# Shaping a minibinder for a YlbF family regulator

The target is a bacterial YlbF family regulator, or possibly one domain of it. The site is a helical surface where hydrophobic side chains lie beside charged and polar ones.

Target sequence: MWSVDYIGETIQDCPMTMIIGETTFNDADYKTKVKELCQTILDDPTLKEVFDGIDKFMEDDEAKELFSKMQSTGESLQMKQQSGLELTAGEIEEYNKARDKMMENQVATAFVAAQNSIQKVHETIGKAVSMVFENGRVPTDEEFESHCCGSGGCGSCS

The starting binder, an 85-residue minibinder: SYQYLVDKAREIEPLFRAAGPQAESAFRQELETLGDSIRDAGGDRKRVEKALFMFRQYSFDTAREYNASLADLFSRMDALQAAFN

Here is the predicted structure of the unmutated complex.
Amino acid sequence: MWSVDYIGETIQDCPMTMIIGETTFNDADYKTKVKELCQTILDDPTLKEVFDGIDKFMEDDEAKELFSKMQSTGESLQMKQQSGLELTAGEIEEYNKARDKMMENQVATAFVAAQNSIQKVHETIGKAVSMVFENGRVPTDEEFESHCCGSGGCGSCS
Amino acid sequence: SYQYLVDKAREIEPLFRAAGPQAESAFRQELETLGDSIRDAGGDRKRVEKALFMFRQYSFDTAREYNASLADLFSRMDALQAAFN
């Protein structure tokens, strides 16, 4: 779909099929701000444990094996649930044992915490953007904070 | 070069296409990130392993979000891991 009411828009590789007007990208463009956000995440001392936790996990064979066992058993449960099948007590117990054993390993537990932190960052950014398109305005501080930990589950956001 | 893993991972795209355009779009971004990470790895096997591990995590998250087949994804991810091993 092409629009012709712009000035200077990118032309497709095919010559002269359509000229789409384009406004020159400037520093106030949202992409510039996204780069600044990425740098802020990288420099955030509260997220240093996230980066370190992932790197330590990838070099720890015991932690990887424990996490893989918990993940494999959990994925098996999820596949049955998606198929509408009932989970047996034995299957649940196998998952719980694998999860408990993984949680005894500090490196594996730190990796799980890192994954949760990454997901929270993704959710915070995504919710803010969605509110902009849904409401046509910047979210208020109250609205932004209500999405910080997800609805109904905010126990440690502060 | 580990770029062949990107070609293998692209074979997963039809699974997400079947789940809808939002799922397909999300997976394409994950695939692009994998490709970028593998190029940045410069042949470092450990960095490629990390990229594949993270790609697996994101792809399962996407499949759960859009209700794509987890069994099919599990099978395809096993094939991808085998291609790396």

Every structure and binding outcome here is computed rather than measured.

At the start, the binder's third helix sets Phe53 against the target's Phe57, Met58, Phe67 and Phe111. Binder Glu49, Lys50 and Arg56 form salt bridges with target Lys64, Asp55 and Glu75, respectively. The following loop and fourth helix meet target Glu75, Gln78, Met79 and Gln82. Each round makes swaps in the incumbent, the best binder so far.

## Round 1

Would Q57M, F60M and N67S tighten or loosen the predicted grip?

Result: Neither, likely; the incumbent stays.

The binder shifts. Its residue 57 trades a hydrogen bond to target Gln71 for packing on Gln115, while residue 60 leaves target Glu75 and only grazes Gln71. Hydrogen bonds to target Gln82 disappear from binder position 67 and the Ala68 and Leu70 backbones. The new packing may offset these losses.

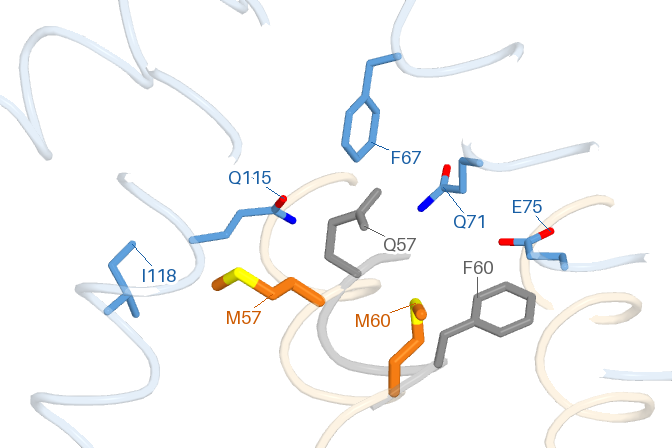
Q57M and F60M near target Gln71, Glu75 and Gln115, with old side chains gray, new ones orange and target residues blue. In every panel, a dashed line is a polar contact in that particular model; the text goes by what most predictions agree on, which may be fewer bonds.

## Round 2

Does predicted binding rise after A71F?

Result: No, it falls.

Binder Ala71, in the fourth helix, packs against target Met79. With phenylalanine there, no reliable pose emerges. The ring probably needs more room than this contact allows.

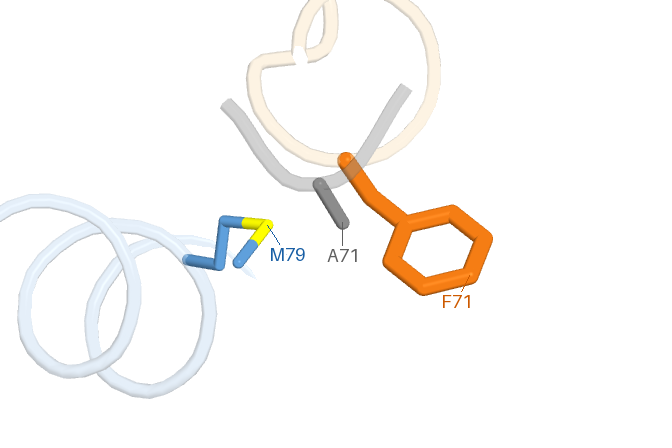
A71F beside target Met79.

## Round 3

E49Q, F53L and A68L: keep or toss?

Result: Toss; modelled binding worsens.

The swaps remove the charge that pairs with target Lys64, shrink the ring lying on the hydrophobic patch, and enlarge a loop residue whose backbone bonds to target Gln82. The variant's placement is uncertain, and any of the three could be responsible.

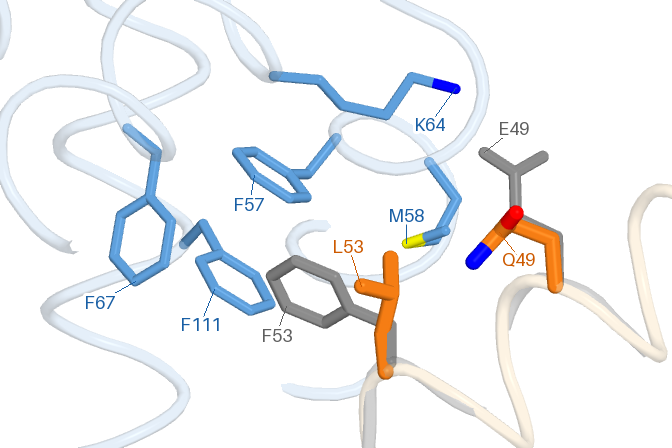
F53L and E49Q, overlaid on the earlier pose, with target Phe57, Met58, Lys64, Phe67 and Phe111.

## Round 4

Is the variant with E49L, N67Q and F74H better, worse or tied?

Result: Worse, by prediction.

Leucine cannot reproduce binder Glu49's salt bridge to target Lys64. Glutamine lengthens the loop side chain that bonds to target Gln82, and histidine replaces the fourth-helix ring resting on target Glu75. No dependable pose is available to separate these effects.

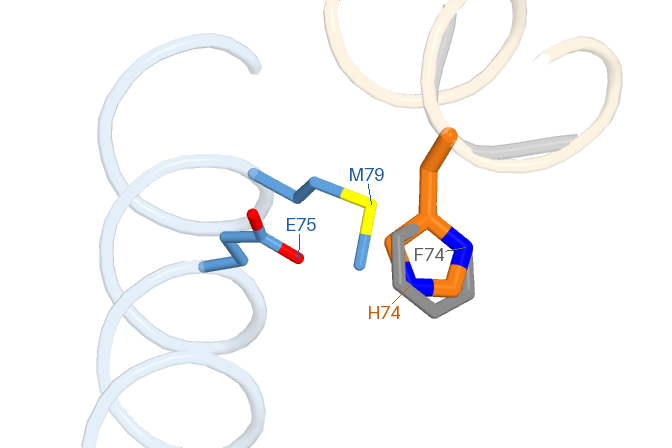
F74H, overlaid on the earlier pose, beside target Glu75 and Met79.

## Round 5

Could F60Y and A68Q cost the binder some of its grip?

Result: Yes, the predicted grip loosens.

In the incumbent, Phe60 packs on target Glu75 and the Ala68 backbone bonds to target Gln82. Both swaps add bulk and polarity, which may fit poorly, but the new contacts cannot be established.

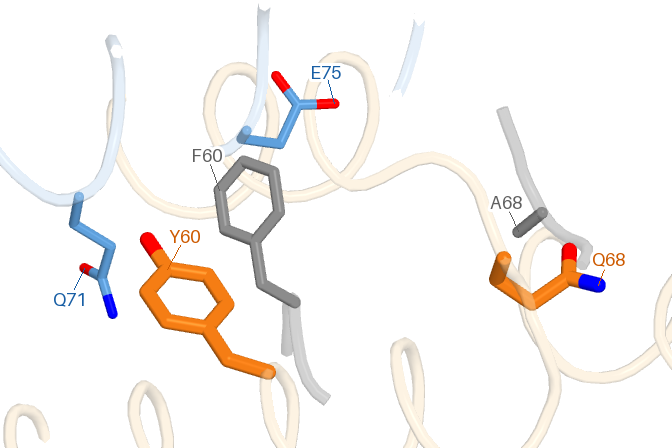
F60Y and A68Q, with target Gln71 and Glu75.

## Round 6

Would E30R and S69N tighten or loosen the grip?

Result: Tighten it, in the model. This variant becomes the incumbent.

Binder position 30, in the second helix, has no lasting target contact before or after its charge reversal. Loop position 69 only brushes target Gln82 as either serine or asparagine. The contacts do not explain the gain.

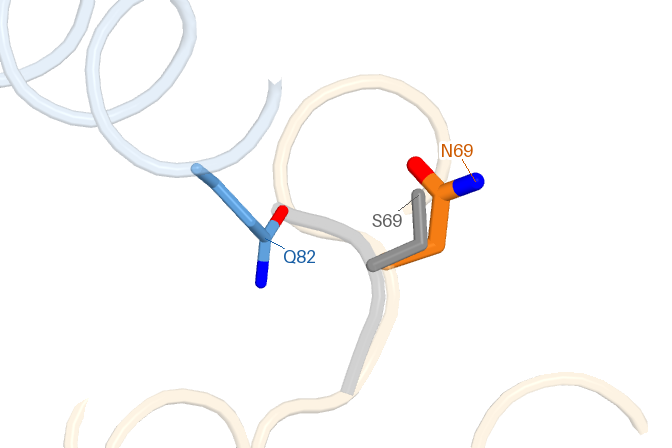
S69N near target Gln82.

## Round 7

Does binding rise after N67Q and N69Y?

Result: No, it is predicted to fall.

Binder Asn67 hydrogen-bonds to target Gln82, and Asn69 sits at that residue's fringe. A longer amide and a large ring may crowd this loop, although the pose is too uncertain to tell.

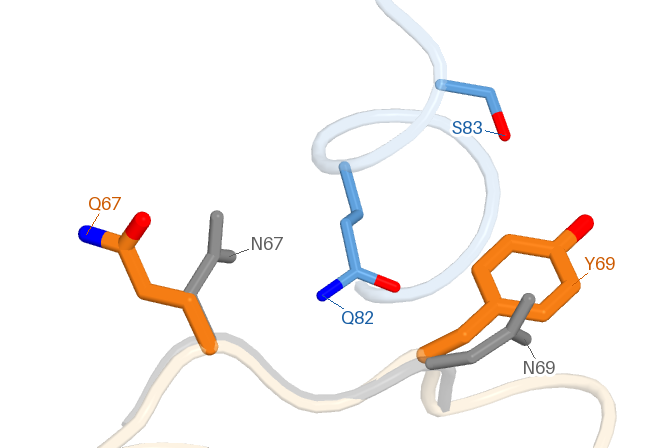
N67Q and N69Y, overlaid on the earlier pose, near target Gln82 and Ser83.

## Round 8

Should K50I, F60L and R64K be kept or tossed?

Result: Tossed; predicted binding worsens sharply.

All three lie in the third helix. Isoleucine cannot make Lys50's salt bridge to target Asp55, leucine replaces a ring now just skimming target Glu75, and lysine may not match Arg64's hydrogen bond to target Gln78. The complex is not reliably placed, and no single swap can take the blame.

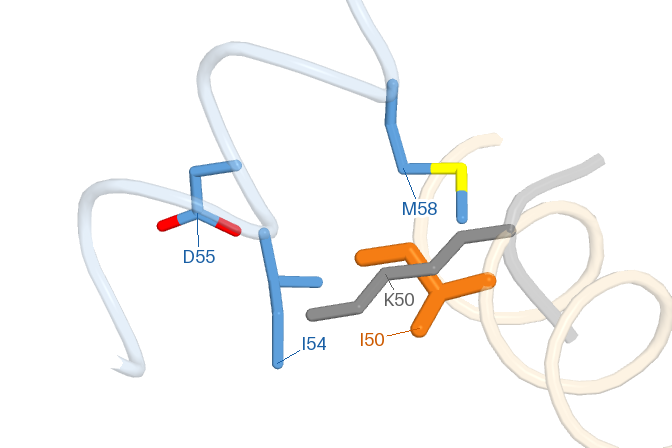
K50I beside target Ile54, Asp55 and Met58.

## Round 9

Which tag fits E49Q with F74Y: better, worse or tie?

Result: Worse, by a large computed margin.

Binder position 49 again loses the charge facing target Lys64, while the ring packed on target Glu75 and Met79 gains a hydroxyl. No trustworthy pose results. The salt bridge is a recurring suspect, but its loss is never tested alone.

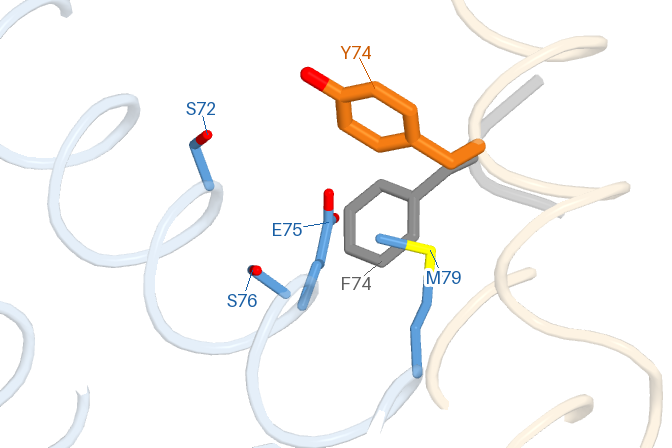
F74Y among target Ser72, Glu75, Ser76 and Met79.

## Round 10

Could F74R weaken the binder's hold?

Result: No, the predicted hold tightens greatly, giving a new incumbent.

Like the phenylalanine, binder Arg74 packs on target Glu75 and Met79. It adds a salt bridge to Glu75 and hydrogen bonds to target Ser76 and the Ser72 backbone. This lone swap earns the credit, probably because arginine's hydrocarbon stem preserves the packing while its charged tip satisfies polar groups that a phenyl ring cannot.

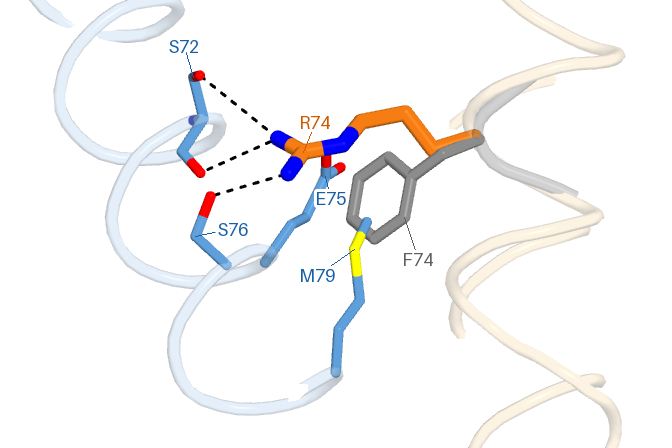
F74R with target Ser72, Glu75, Ser76 and Met79.

## Round 11

Would F60A and R64W tighten or loosen the grip?

Result: Loosen it greatly, according to the prediction.

Binder Ala60 loses the packing that Phe60 makes on target Glu75. Trp64 rests on target Gln78 without arginine's hydrogen bond. The unchanged binder Arg56 also loses its bond to target Gln71 and its salt bridge with Glu75, suggesting that neighbors along this helix support each other.

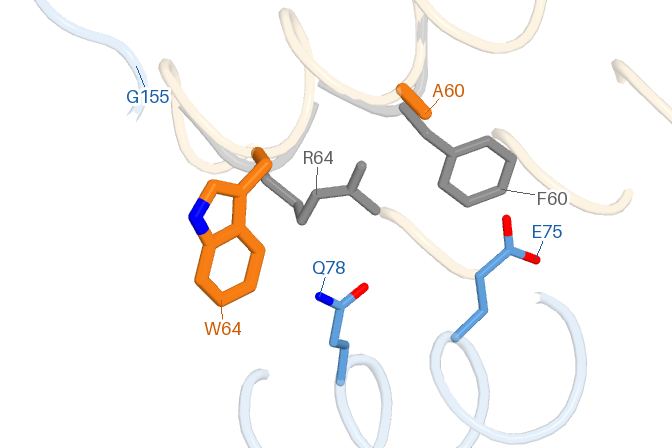
R64W and F60A, with target Glu75, Gln78 and Gly155.

## Round 12

Does binding rise after E49P, K50R and R74K?

Result: No, modelled binding falls steeply.

Proline removes the charge paired with target Lys64 and may distort the third helix. The other swaps keep positive charges facing target Asp55 and Glu75, but change their reach and hydrogen bonding. With three changes and an unresolved pose, lysine at binder position 74 cannot be judged separately.

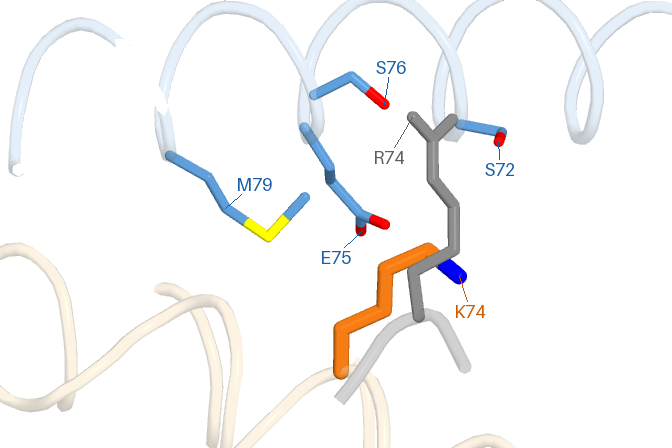
R74K near target Ser72, Glu75, Ser76 and Met79.

## Round 13

M54F, T62I and E65K: keep or toss?

Result: Keep; predicted binding improves, and this becomes the incumbent.

In the third helix, binder Met54 has no stable target contact, whereas Phe54 packs on the target's Ile54. Binder positions 62 and 65 stay out of steady contact, and binder Glu49 stops packing on target Met58. The added hydrophobic contact is a plausible cause, though no variant isolates it.

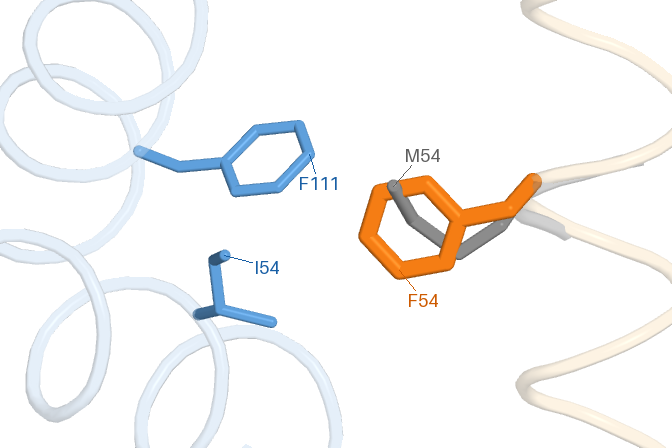
Binder swap M54F beside the target's Ile54 and Phe111.

## Round 14

Does R74Q come out better, worse or tied?

Result: Worse, in the computed comparison.

Binder Gln74 hydrogen-bonds to target Glu75 and still packs on Met79, but lacks the salt bridge and the bonds to target Ser72 and Ser76. The binder shifts, separating its Lys46 from the like-charged target Lys64. Any relief from that repulsion apparently fails to repay the loss.

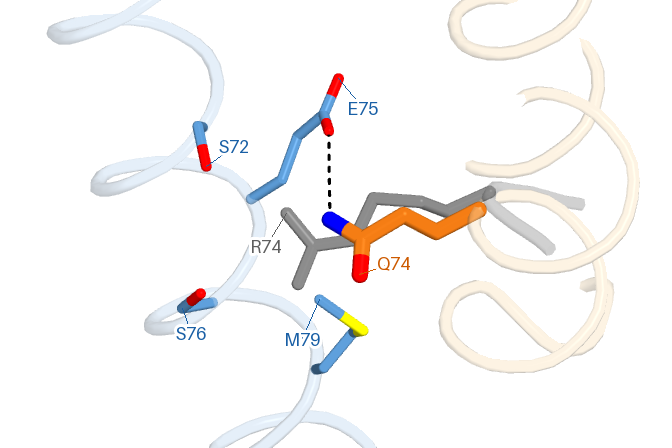
R74Q among target Ser72, Glu75, Ser76 and Met79.

## Round 15

Could S25V and F60Y cost some grip?

Result: Yes, the modelled grip loosens.

Binder position 25, in the second helix, makes no steady target contact either way. Tyr60 still packs on target Glu75, but the pose moves: binder Arg56 loses its bond to target Gln71, and binder Arg64 its packing on target Gln78. Both variants carrying Tyr60 fare worse, which casts suspicion on the hydroxyl, though each has a second swap.

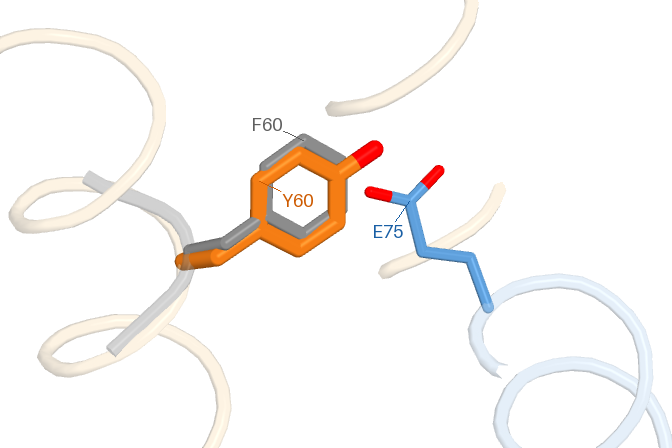
F60Y against target Glu75.

## Round 16

Would S37A and R74M tighten or loosen the grip?

Result: Loosen it, and the predicted loss is large.

Binder position 37, in the second helix, stays clear of lasting contact. Met74 packs on target Glu75 but gives up the salt bridge, the serine hydrogen bonds and the Met79 contact. As the pose shifts, binder Arg64 stops packing on target Gln78. A long hydrophobic side chain seems insufficient here, although S37A may contribute.

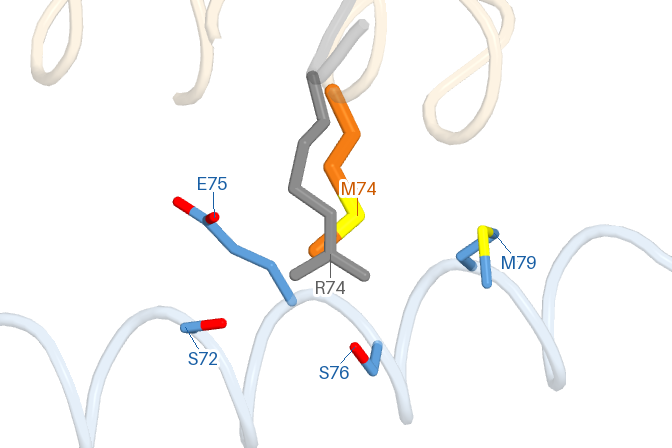
R74M with target Ser72, Glu75, Ser76 and Met79.

## Round 17

Does binding rise after N67G?

Result: No, the prediction stays about flat, and the incumbent remains.

Binder Gly67 loses asparagine's hydrogen bond to target Gln82 and only grazes that residue. This side-chain bond appears dispensable, consistent with the tie for the variant carrying N67S.

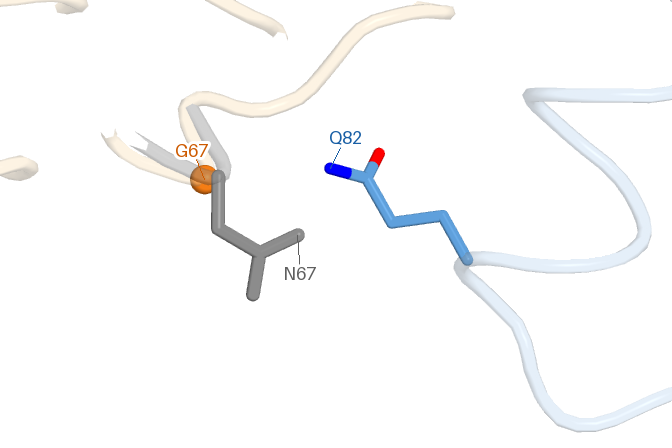
N67G near target Gln82.

## What this target wants

The best design comes from round 13. It carries E30R, M54F, T62I, E65K, S69N and F74R, has a confidently modelled interface, and is predicted to bind far better than the start.

Final sequence: SYQYLVDKAREIEPLFRAAGPQAESAFRQRLETLGDSIRDAGGDRKRVEKALFFFRQYSFDIARKYNANLADLRSRMDALQAAFN

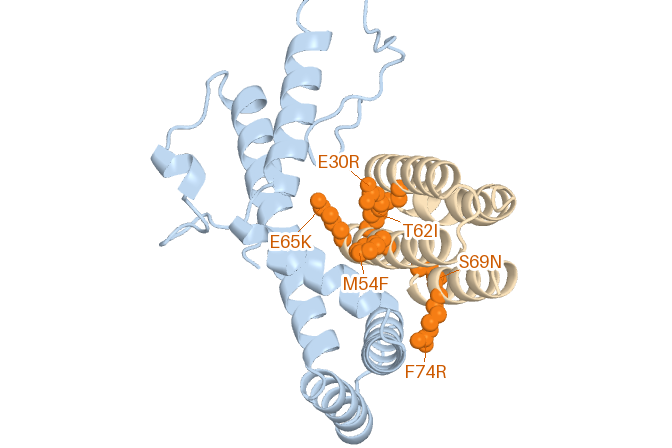
The final complex, with the target pale blue, the binder pale orange and side chains that differ from the start as orange spheres.

Most clearly, the predictions favor arginine at binder position 74, where it packs on target Glu75 and Met79, pairs with Glu75's charge and hydrogen-bonds to Ser72 and Ser76. Phenylalanine and glutamine each do worse in direct comparisons. Next to target Met79, binder position 71 does better as a small alanine than as phenylalanine.

Along the third helix, the evidence comes from combined swaps or unchanged contacts and is less certain. The favored design sets Phe53 on the target's hydrophobic patch, Phe54 on the target's Ile54 and Phe60 on target Glu75. Binder Glu49 and Lys50 supply opposite charges to target Lys64 and Asp55. Binder Arg56 bridges to target Glu75 and joins binder Gln57 in bonding to target Gln71, while binder Arg64 engages target Gln78. Target Gln82 is held by the binder's Ala68 and Leu70 backbones, and the bond from binder Asn67 appears optional.

The predictions argue against giving up Arg74, placing a large ring at position 71 and, more tentatively, removing the charge at 49, replacing Arg64 or adding bulk to the loop.